# Fitting a minibinder to a bacterial lipocalin-like domain

How can a small protein cover aromatic and aliphatic side chains when they lie among threonines, asparagines and charged groups? Burying hydrocarbon is favorable, but polar groups stripped of water need new partners. That was the problem posed by this site on a lipocalin-like domain-containing protein from Flavobacterium. Every structure and every effect on binding described here was computed, and none was measured.

The target sequence: MVACSSTDGNDSGKNSVTDNYFNPPTWIQGTWKEDTTGAILIFTTNDIKYSFNNNTTSFSREITKFSYDYPQQISSTSNLYIVDFTQGLKGTLVRFNFVNESGTKIKSQGYLAGNYTKQ

The starting 94-residue minibinder: MEVIELKDPVTIEFDDGSTLTVSKKGKDITVTNKGETLIIKDVKNPDNTKITIKKKDGLEIVVIPLEDESESLIFVNGQLIPPMTKDQVKKLLQ

Predicted structure:
């Protein structure tokens, strides 16, 4: 007799792995262009994307694709957004560290460092 | 365009004075940039790594391809960006 635990209501099957690994604060949501390289950051309600040279990366999609650990949100205030997550080749741990400078400007002091202007 | 083999540690200096250092430790490749260290674990053949350095349109581009991956690490003006496939790198370096 095989006990199937996947649907047993033991709450172990409640976690769905989806492309919604992030919860960016409202002030950062939208599209931002890095002032010197022209690279693009896109924050949605549940994802962060990066585009450069016509190549776009969804960090939630990478987490799903490689079965990386769920990101750790370190801070999400009206002025600061910090999240640790795994990305890219062989699972590199990186930290986003965004500072809200104004309604049209943010600064990354972590991964993808630079000064970004809202589009 | 310059191509450097990772036989010994490679240090690249960007125009802002920051450096990127690439070295091997066993099967791992260690990449140090602006005081941060990124470790690429369990690379099958680290000795076969060829680092491309190119300046294009005011951008300082460094490409670190991995033999066992279809992707490469990309640095632009000393900043790590998401990896690119071989075809994406070809377009980047055109």
């Amino acid at each position: 007799m095989v006990a199937c635990s996947s649907t047993d209501g033991n709450d172990s099957g409640k976690n769905s792995v989806t492309d919604n690994y992030f919860n960016p604060p409202t002030w950062i949501q939208g599209t931002w262009k890095e002032d010197t390289t022209g690279a693009i950051l896109i924050f949605t309600t549940n994802d962060i994307k990066y585009s450069f040279n016509n190549n776009t990366t969804s960090f939630s999609r990478e987490i799903t694709k490689f079965s990386y650990d769920y990101p750790q949100q370190i801070s999400s205030t009206s002025n600061l957004y910090i999240v640790d997550f795994t990305q890219g080749l062989k699972g590199t741990l990186v930290r986003f560290n965004f500072v809200n400078e104004s309604g049209t400007k943010i600064k990354s002091q972590g991964y993808l460092a630079g000064n970004y202007t809202k589009q | 365009m310059e191509v450097i083999e990772l036989k010994d540690p490679v240090t690249i200096e960007f125009d802002d004075g920051s450096t990127l250092t690439v070295s091997k430790k066993g099967k791992d490749i260690t990449v140090t940039n602006k005081g941060e260290t990124l470790i690429i674990k369990d690379v099958k053949n680290p000795d076969n790594t060829k680092i491309t350095i190119k300046k294009k349109d005011g951008l300082e581009i460094v490409v670190i391809p991995l033999e066992d991956e279809s992707e490469s690490l990309i640095f632009v003006n000393g900043q790590l960006i998401p990896p690119m496939t071989k075809d994406q790198v070809k377009k980047l370096l055109q």

Each candidate was compared with the parent sequence, meaning the best design up to that point. All changes were made in the binder.

## 1. L73F, P82L and P83F

The binder's loop residue P82 lay against target Y50, T57 and F59, and P83 against target G88. L73, in a strand, had no lasting contact. Predicted affinity fell sharply, and no reliable binding pose emerged. Replacing adjacent prolines may have loosened the loop, though the three changes could not be separated.

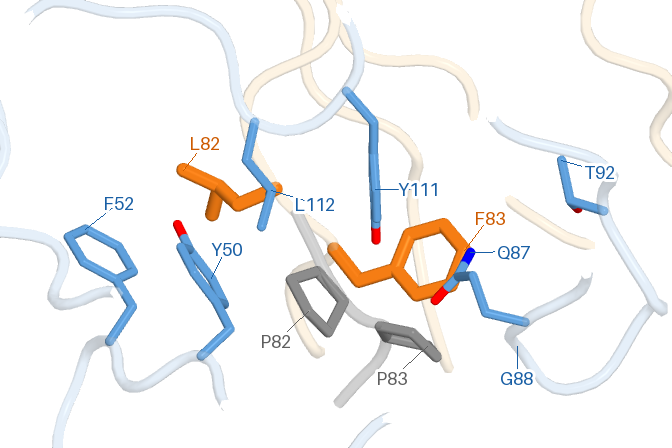
P82L and P83F near target Y50, F52, G88 and Y111, with old side chains in gray, new ones in orange and target residues in blue. Dashes in these pictures mark polar contacts in a single prediction; a bond that most other predictions lack is treated as absent in the text.

## 2. L38R, N48K and M84F

In the binder, strand residue L38 rested on target T92, loop residue M84 grazed target F52 and N55, and N48 had no steady partner. This candidate was predicted to bind more tightly and became the parent sequence.

F84 settled against target N55, while R38 only brushed T92 and K48 stayed clear. Binder V76 and N77 gained contact with target T37, as I40 and L66 lost target K90 and L89. A rigid ring may have covered the asparagine better than flexible methionine, although it was not tested alone.

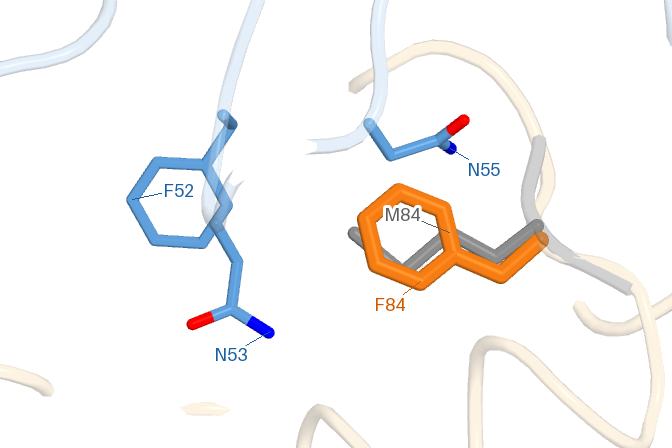
M84F beside target F52, N53 and N55.

## 3. R38V and P82L

Binder R38 hardly reached target T92, whereas P82 sat on target Y50, T57 and F59. The predicted effect was strongly negative, with no dependable model of the complex. Leucine at 82 had now appeared in two such candidates, which made it a suspect without clearing V38.

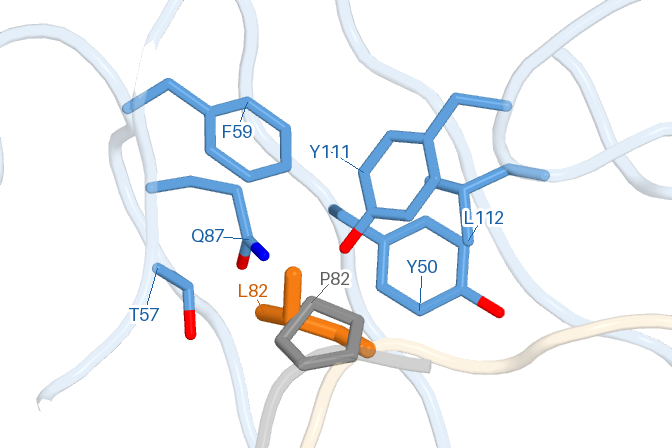
P82L among target Y50, T57, F59 and Y111.

## 4. R38Y and F84M

Binder R38 skimmed target T92, and F84 leaned on target N55. The candidate was a poorer predicted binder.

Y38 reached T92 no better, and M84 merely grazed target F52 and N55. Binder V76 and N77 left target T37, while L59 gained target F52. Undoing the earlier packing was consistent with a useful role for the ring at 84.

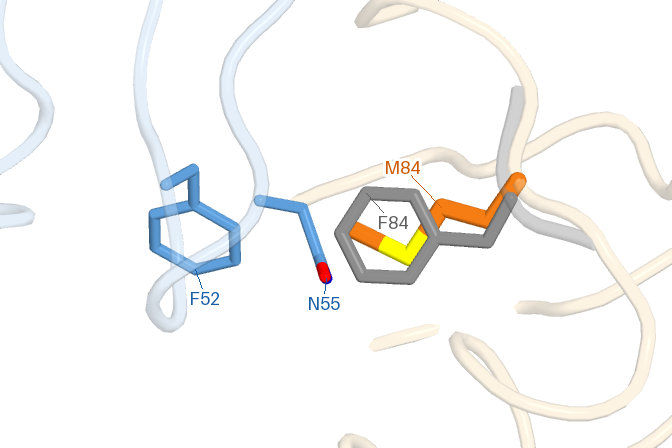
F84M next to target F52 and N55.

## 5. L59E, E67F and K91E

The binder's strand residue L59 touched target T37, loop residue E67 formed a salt bridge with target K90, and helix residue K91 brushed target N53. Predicted affinity dropped steeply, and the binder could not be placed with confidence. Erasing an ion pair and putting a carboxylate in a packing position were both plausible costs.

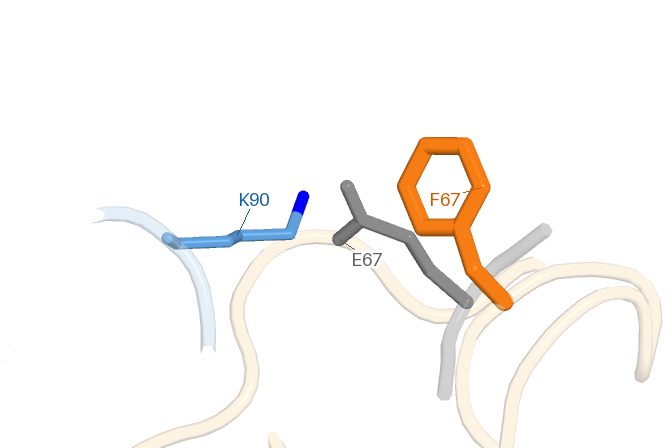
E67F near target K90, with the variant laid onto the parent sequence's pose.

## 6. I61Y and F84M

Binder I61, in a strand, had no regular contact, while F84 lay on target N55. The pair was predicted to bind more weakly.

Y61 reached target F52, as did L59, but M84 again made only glancing contact, and V76 and N77 again lost target T37. The recurring pattern pointed toward methionine as the cost, one that a new aromatic contact apparently could not repay.

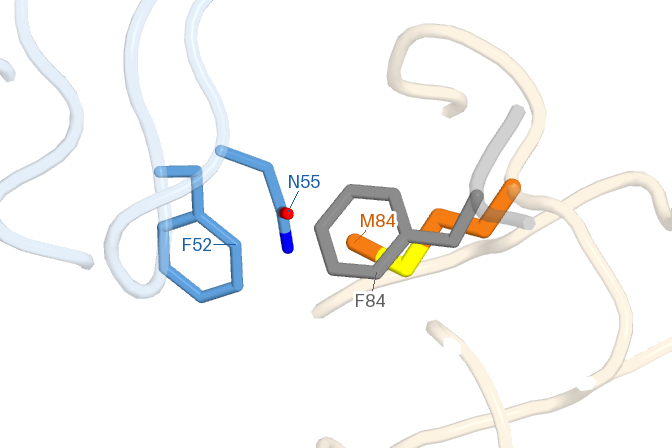
F84M alongside target F52 and N55.

## 7. E5P

E5, in the binder's first strand, made no sustained contact with the target. Predicted affinity rose, and P5 was carried forward.

The proline made no contact either. Elsewhere, binder D42 gained a backbone hydrogen bond with target K90 and L59 met target F52, while N77 lost target T37. The effect was presumably indirect, and the contacts did not establish its cause.

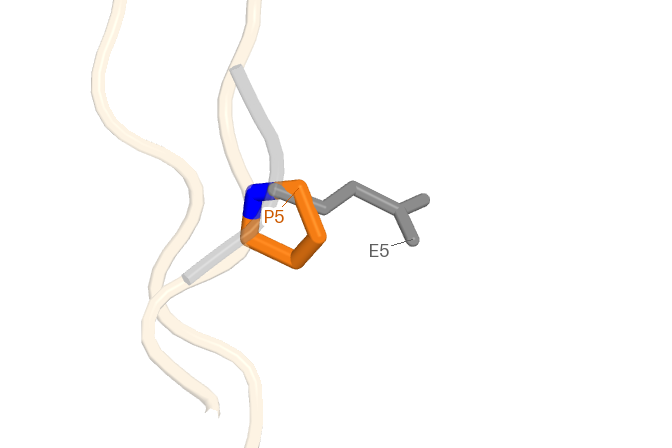
E5P, with no target residue close enough to be drawn.

## 8. L59A, P82R and L92M

Binder L59 rested on target F52, P82 on target Y50, T57 and F59, and helix residue L92 on target N53. This was a far poorer predicted binder, with no trustworthy pose. Arginine would have brought charge into an aromatic patch, and alanine would have covered less of F52, but any of the changes could have contributed.

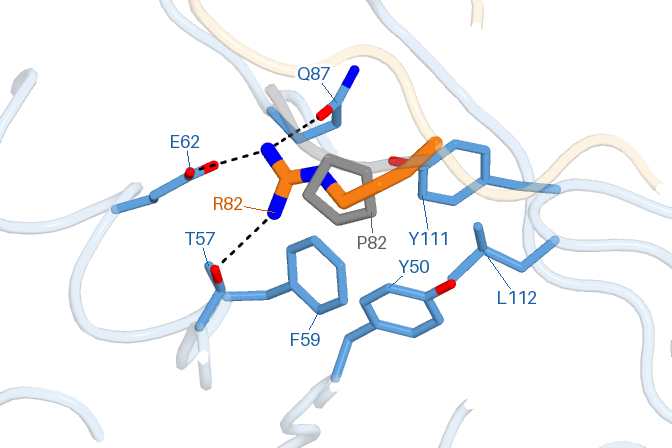
P82R among target Y50, T57, F59, E62 and Y111.

## 9. E71S

The binder's loop residue E71 lay along target L89. Predicted affinity was essentially unchanged, and the parent sequence was kept.

Serine scarcely reached L89, and the hydrogen bond between binder D42 and target K90 disappeared. Neither contact seemed to matter much in this background.

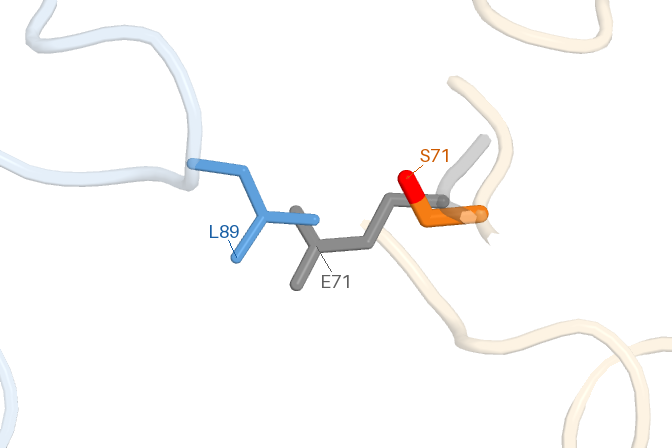
E71S beside target L89.

## 10. I81V and F84Y

Binder I81 nestled against target Y50, F52 and L112, and F84, in the same loop, against target N55. The candidate was predicted to bind much more weakly.

V81 kept Y50 and L112 but lost F52. Y84 stayed on N55 and added a hydrogen bond to the target's F52 backbone. That bond evidently did not rescue the pair: either the shorter valine left a gap, or the hydroxyl cost more to bury than it returned.

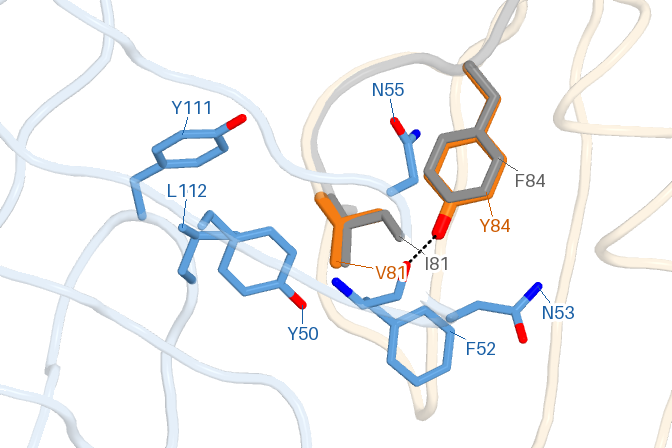
I81V and F84Y with target Y50, F52, N55 and L112.

## 11. I29V and P82I

The binder's strand residue I29 had no steady target partner, while P82 touched target Y50, T57 and F59. The predicted effect was positive, and both changes entered the parent sequence.

V29 remained off the interface. I82 kept Y50 and F59 and exchanged T57 for target Y111 and L112. Binder D68 gained a salt bridge to target K90, and E71 and N77 hydrogen-bonded to the target backbone at L89 and T36. Meanwhile, binder D42 lost K90 and Q79 left target A113.

Isoleucine probably filled the hydrophobic patch more fully, though V29 may have contributed. Greasiness alone seemed insufficient, given the leucine candidates. Branching next to the backbone may have preserved some of proline's restraint.

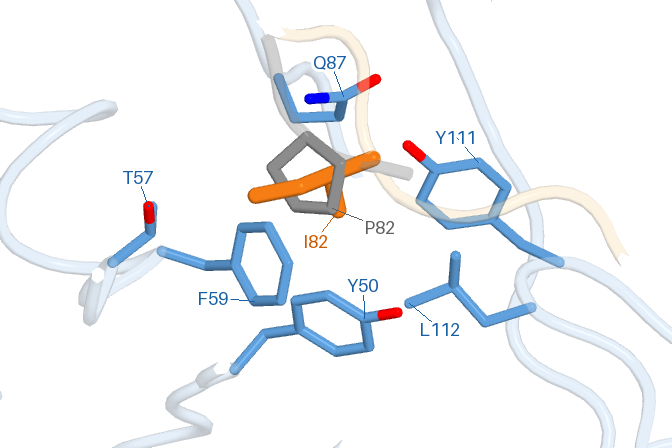
P82I among target Y50, F59, Y111 and L112.

## 12. E71V, Q79E and Q88R

Binder E71 touched target L89 and bonded to its backbone. Loop residue Q79 hydrogen-bonded to target E34 and T36 while lying on T37, and helix residue Q88 met target N55. Predicted affinity fell a long way, leaving no credible pose. Among several possible causes, E79 would have faced target E34 with a like charge and without the amide's hydrogen-bond donor.

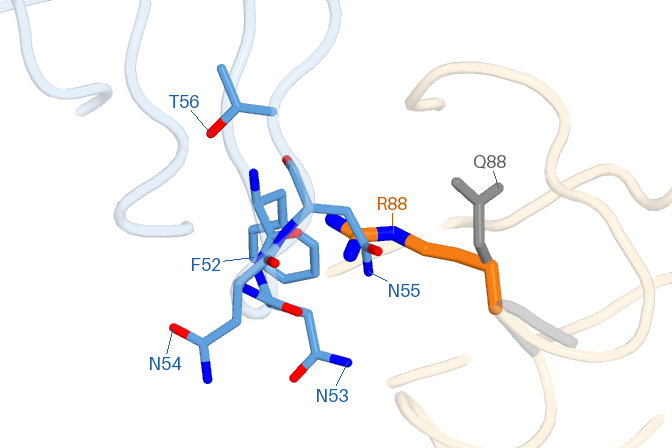
Q88R near target N53, N54 and N55, with the variant laid onto the parent sequence's pose.

## 13. E71L and L80D

Binder E71 lay on target L89 and bonded to its backbone, while loop residue L80 brushed target Y111 and L112. The result was a much poorer predicted binder whose placement was uncertain. Leucine could not supply a side-chain hydrogen bond, and aspartate brought charge near hydrophobic residues. Serine had been tolerated at 71, but before that bond appeared, so either change could have been responsible.

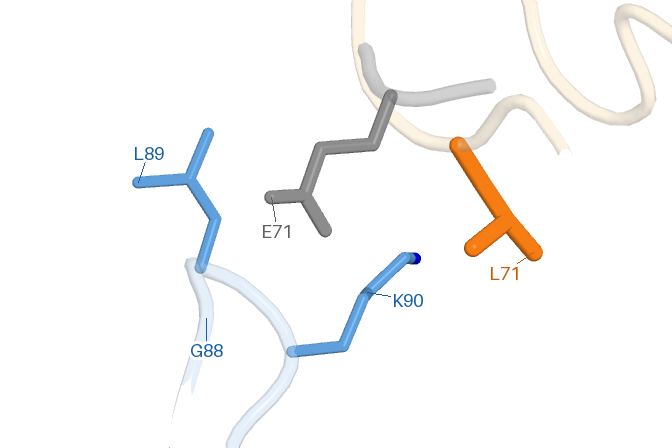
E71L near target G88, L89 and K90, with the variant laid onto the parent sequence's pose.

## 14. I82L, K91E and L92P

Binder I82 contacted target Y50, F59, Y111 and L112. In the helix, K91 grazed target N53 and L92 rested on it. The predicted effect was severely negative, and no convincing complex formed in the model. Leucine at 82 was again implicated, but so was K91E, and proline could have disrupted the helix.

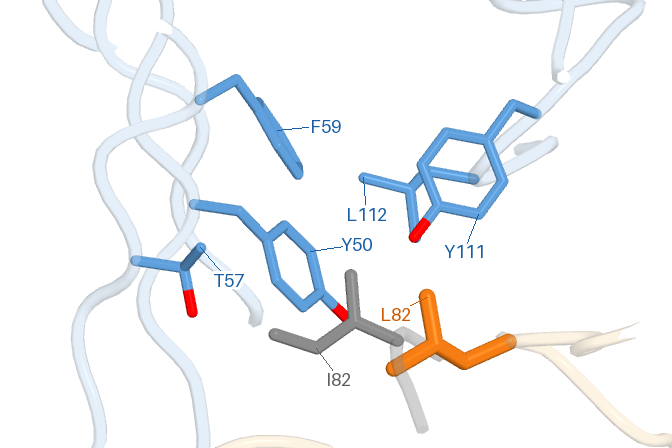
I82L among target Y50, F59, Y111 and L112.

## 15. E67Q, D68Y and K91R

Binder E67 and D68 both formed salt bridges with target K90, and K91 lightly touched target N53. Predicted affinity plunged, and the pose became unreliable. Neutralizing both partners of the target's lysine seemed a likelier cause than the conservative change at 91.

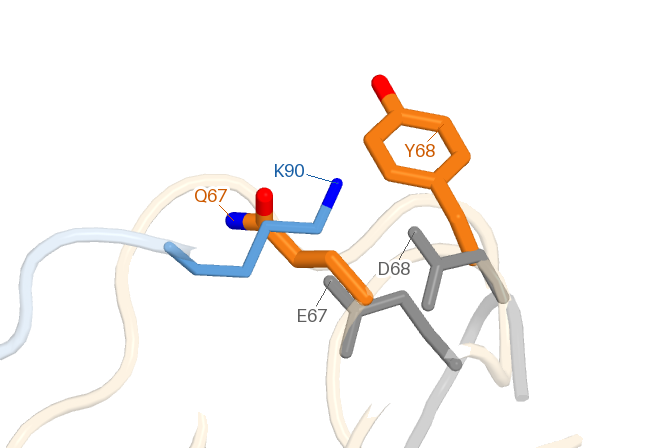
E67Q and D68Y near target K90.

## 16. G26D, S70D and I82P

In the binder's loops, G26 had no stable contact, S70 skimmed target L89 and K90, and I82 covered target Y50, F59, Y111 and L112. This candidate was predicted to bind more weakly.

Neither aspartate held a target contact. P82 returned to Y50, T57 and F59, giving up Y111 and L112, although binder I81 picked up L112. Binder E69 replaced E67 on target K90, and the hydrogen bonds from N77 to target T36 and Q79 to target E34 vanished. The reversal supported isoleucine at 82 without isolating it.

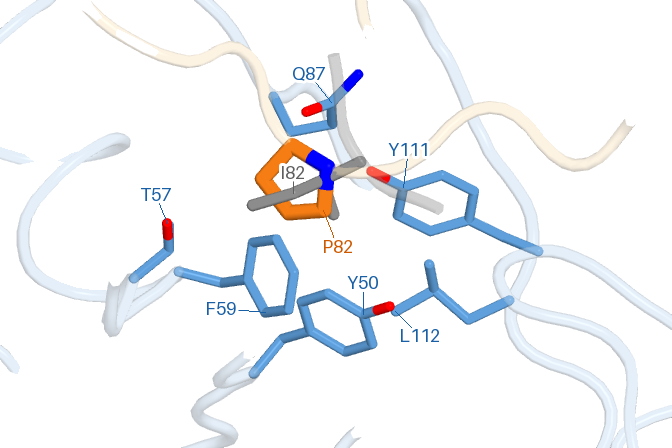
I82P among target Y50, T57, F59, Y111 and L112.

## 17. L92A

The binder's helix residue L92 sat against target N53. With this change alone, predicted affinity fell sharply.

Alanine hardly reached N53. Since it suits helices well, the likely cost was the missing bulk, whether against the asparagine or in supporting the binder's own structure.

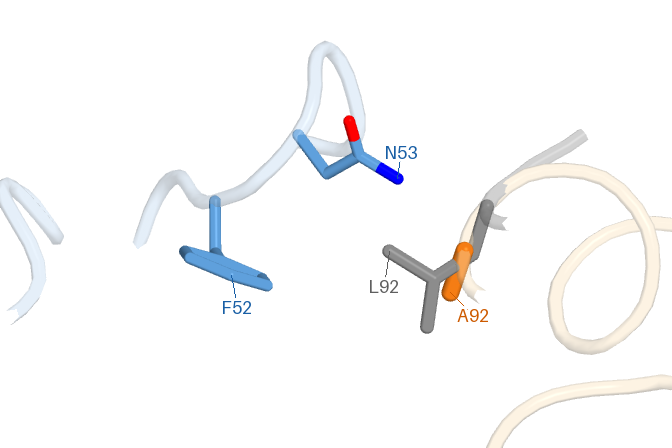
L92A beside target F52 and N53.

## What the predictions favored

The best design was candidate 11, carrying E5P, I29V, L38R, N48K, P82I and M84F. It was a far better predicted binder than the start, with a confidently modelled interface.

Its sequence: MEVIPLKDPVTIEFDDGSTLTVSKKGKDVTVTNKGETRIIKDVKNPDKTKITIKKKDGLEIVVIPLEDESESLIFVNGQLIIPFTKDQVKKLLQ

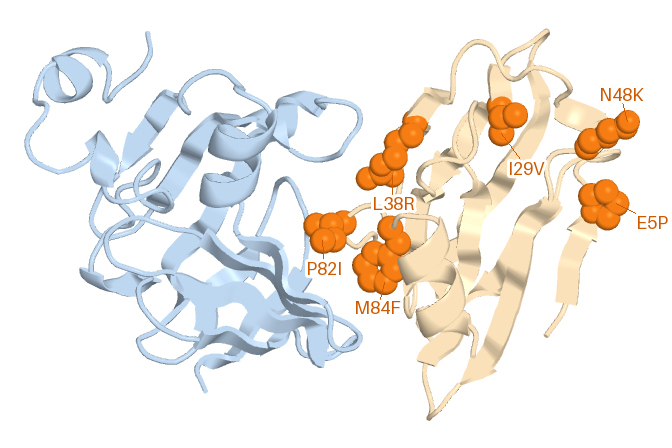
The final complex, with the target in pale blue, the binder in pale orange and side chains differing from the start as orange spheres.

At the center, the predictions favored hydrophobic side chains of particular shapes: binder I81 on target Y50 and F52, I82 on target Y50, F59, Y111 and L112, and F84, now resting on target F52. Binder L59 and V76 covered target T37 and F52. From the helix, Q88 met target N55 and a full-sized L92 met target N53.

Around that core, they favored matched polar groups: acidic binder residues at 67 and 68 for target K90, a neutral amide at 79 for target E34 and T36, and N77 and E71 bonding to the target's backbone.

The clearest thing to avoid was trimming binder L92 to alanine. With less certainty, because the changes came in groups, the predictions also argued against leucine or arginine at 82, methionine at 84, valine at 81 paired with tyrosine at 84, new acids at 59, 79 or 80, and removing the acids that faced target K90.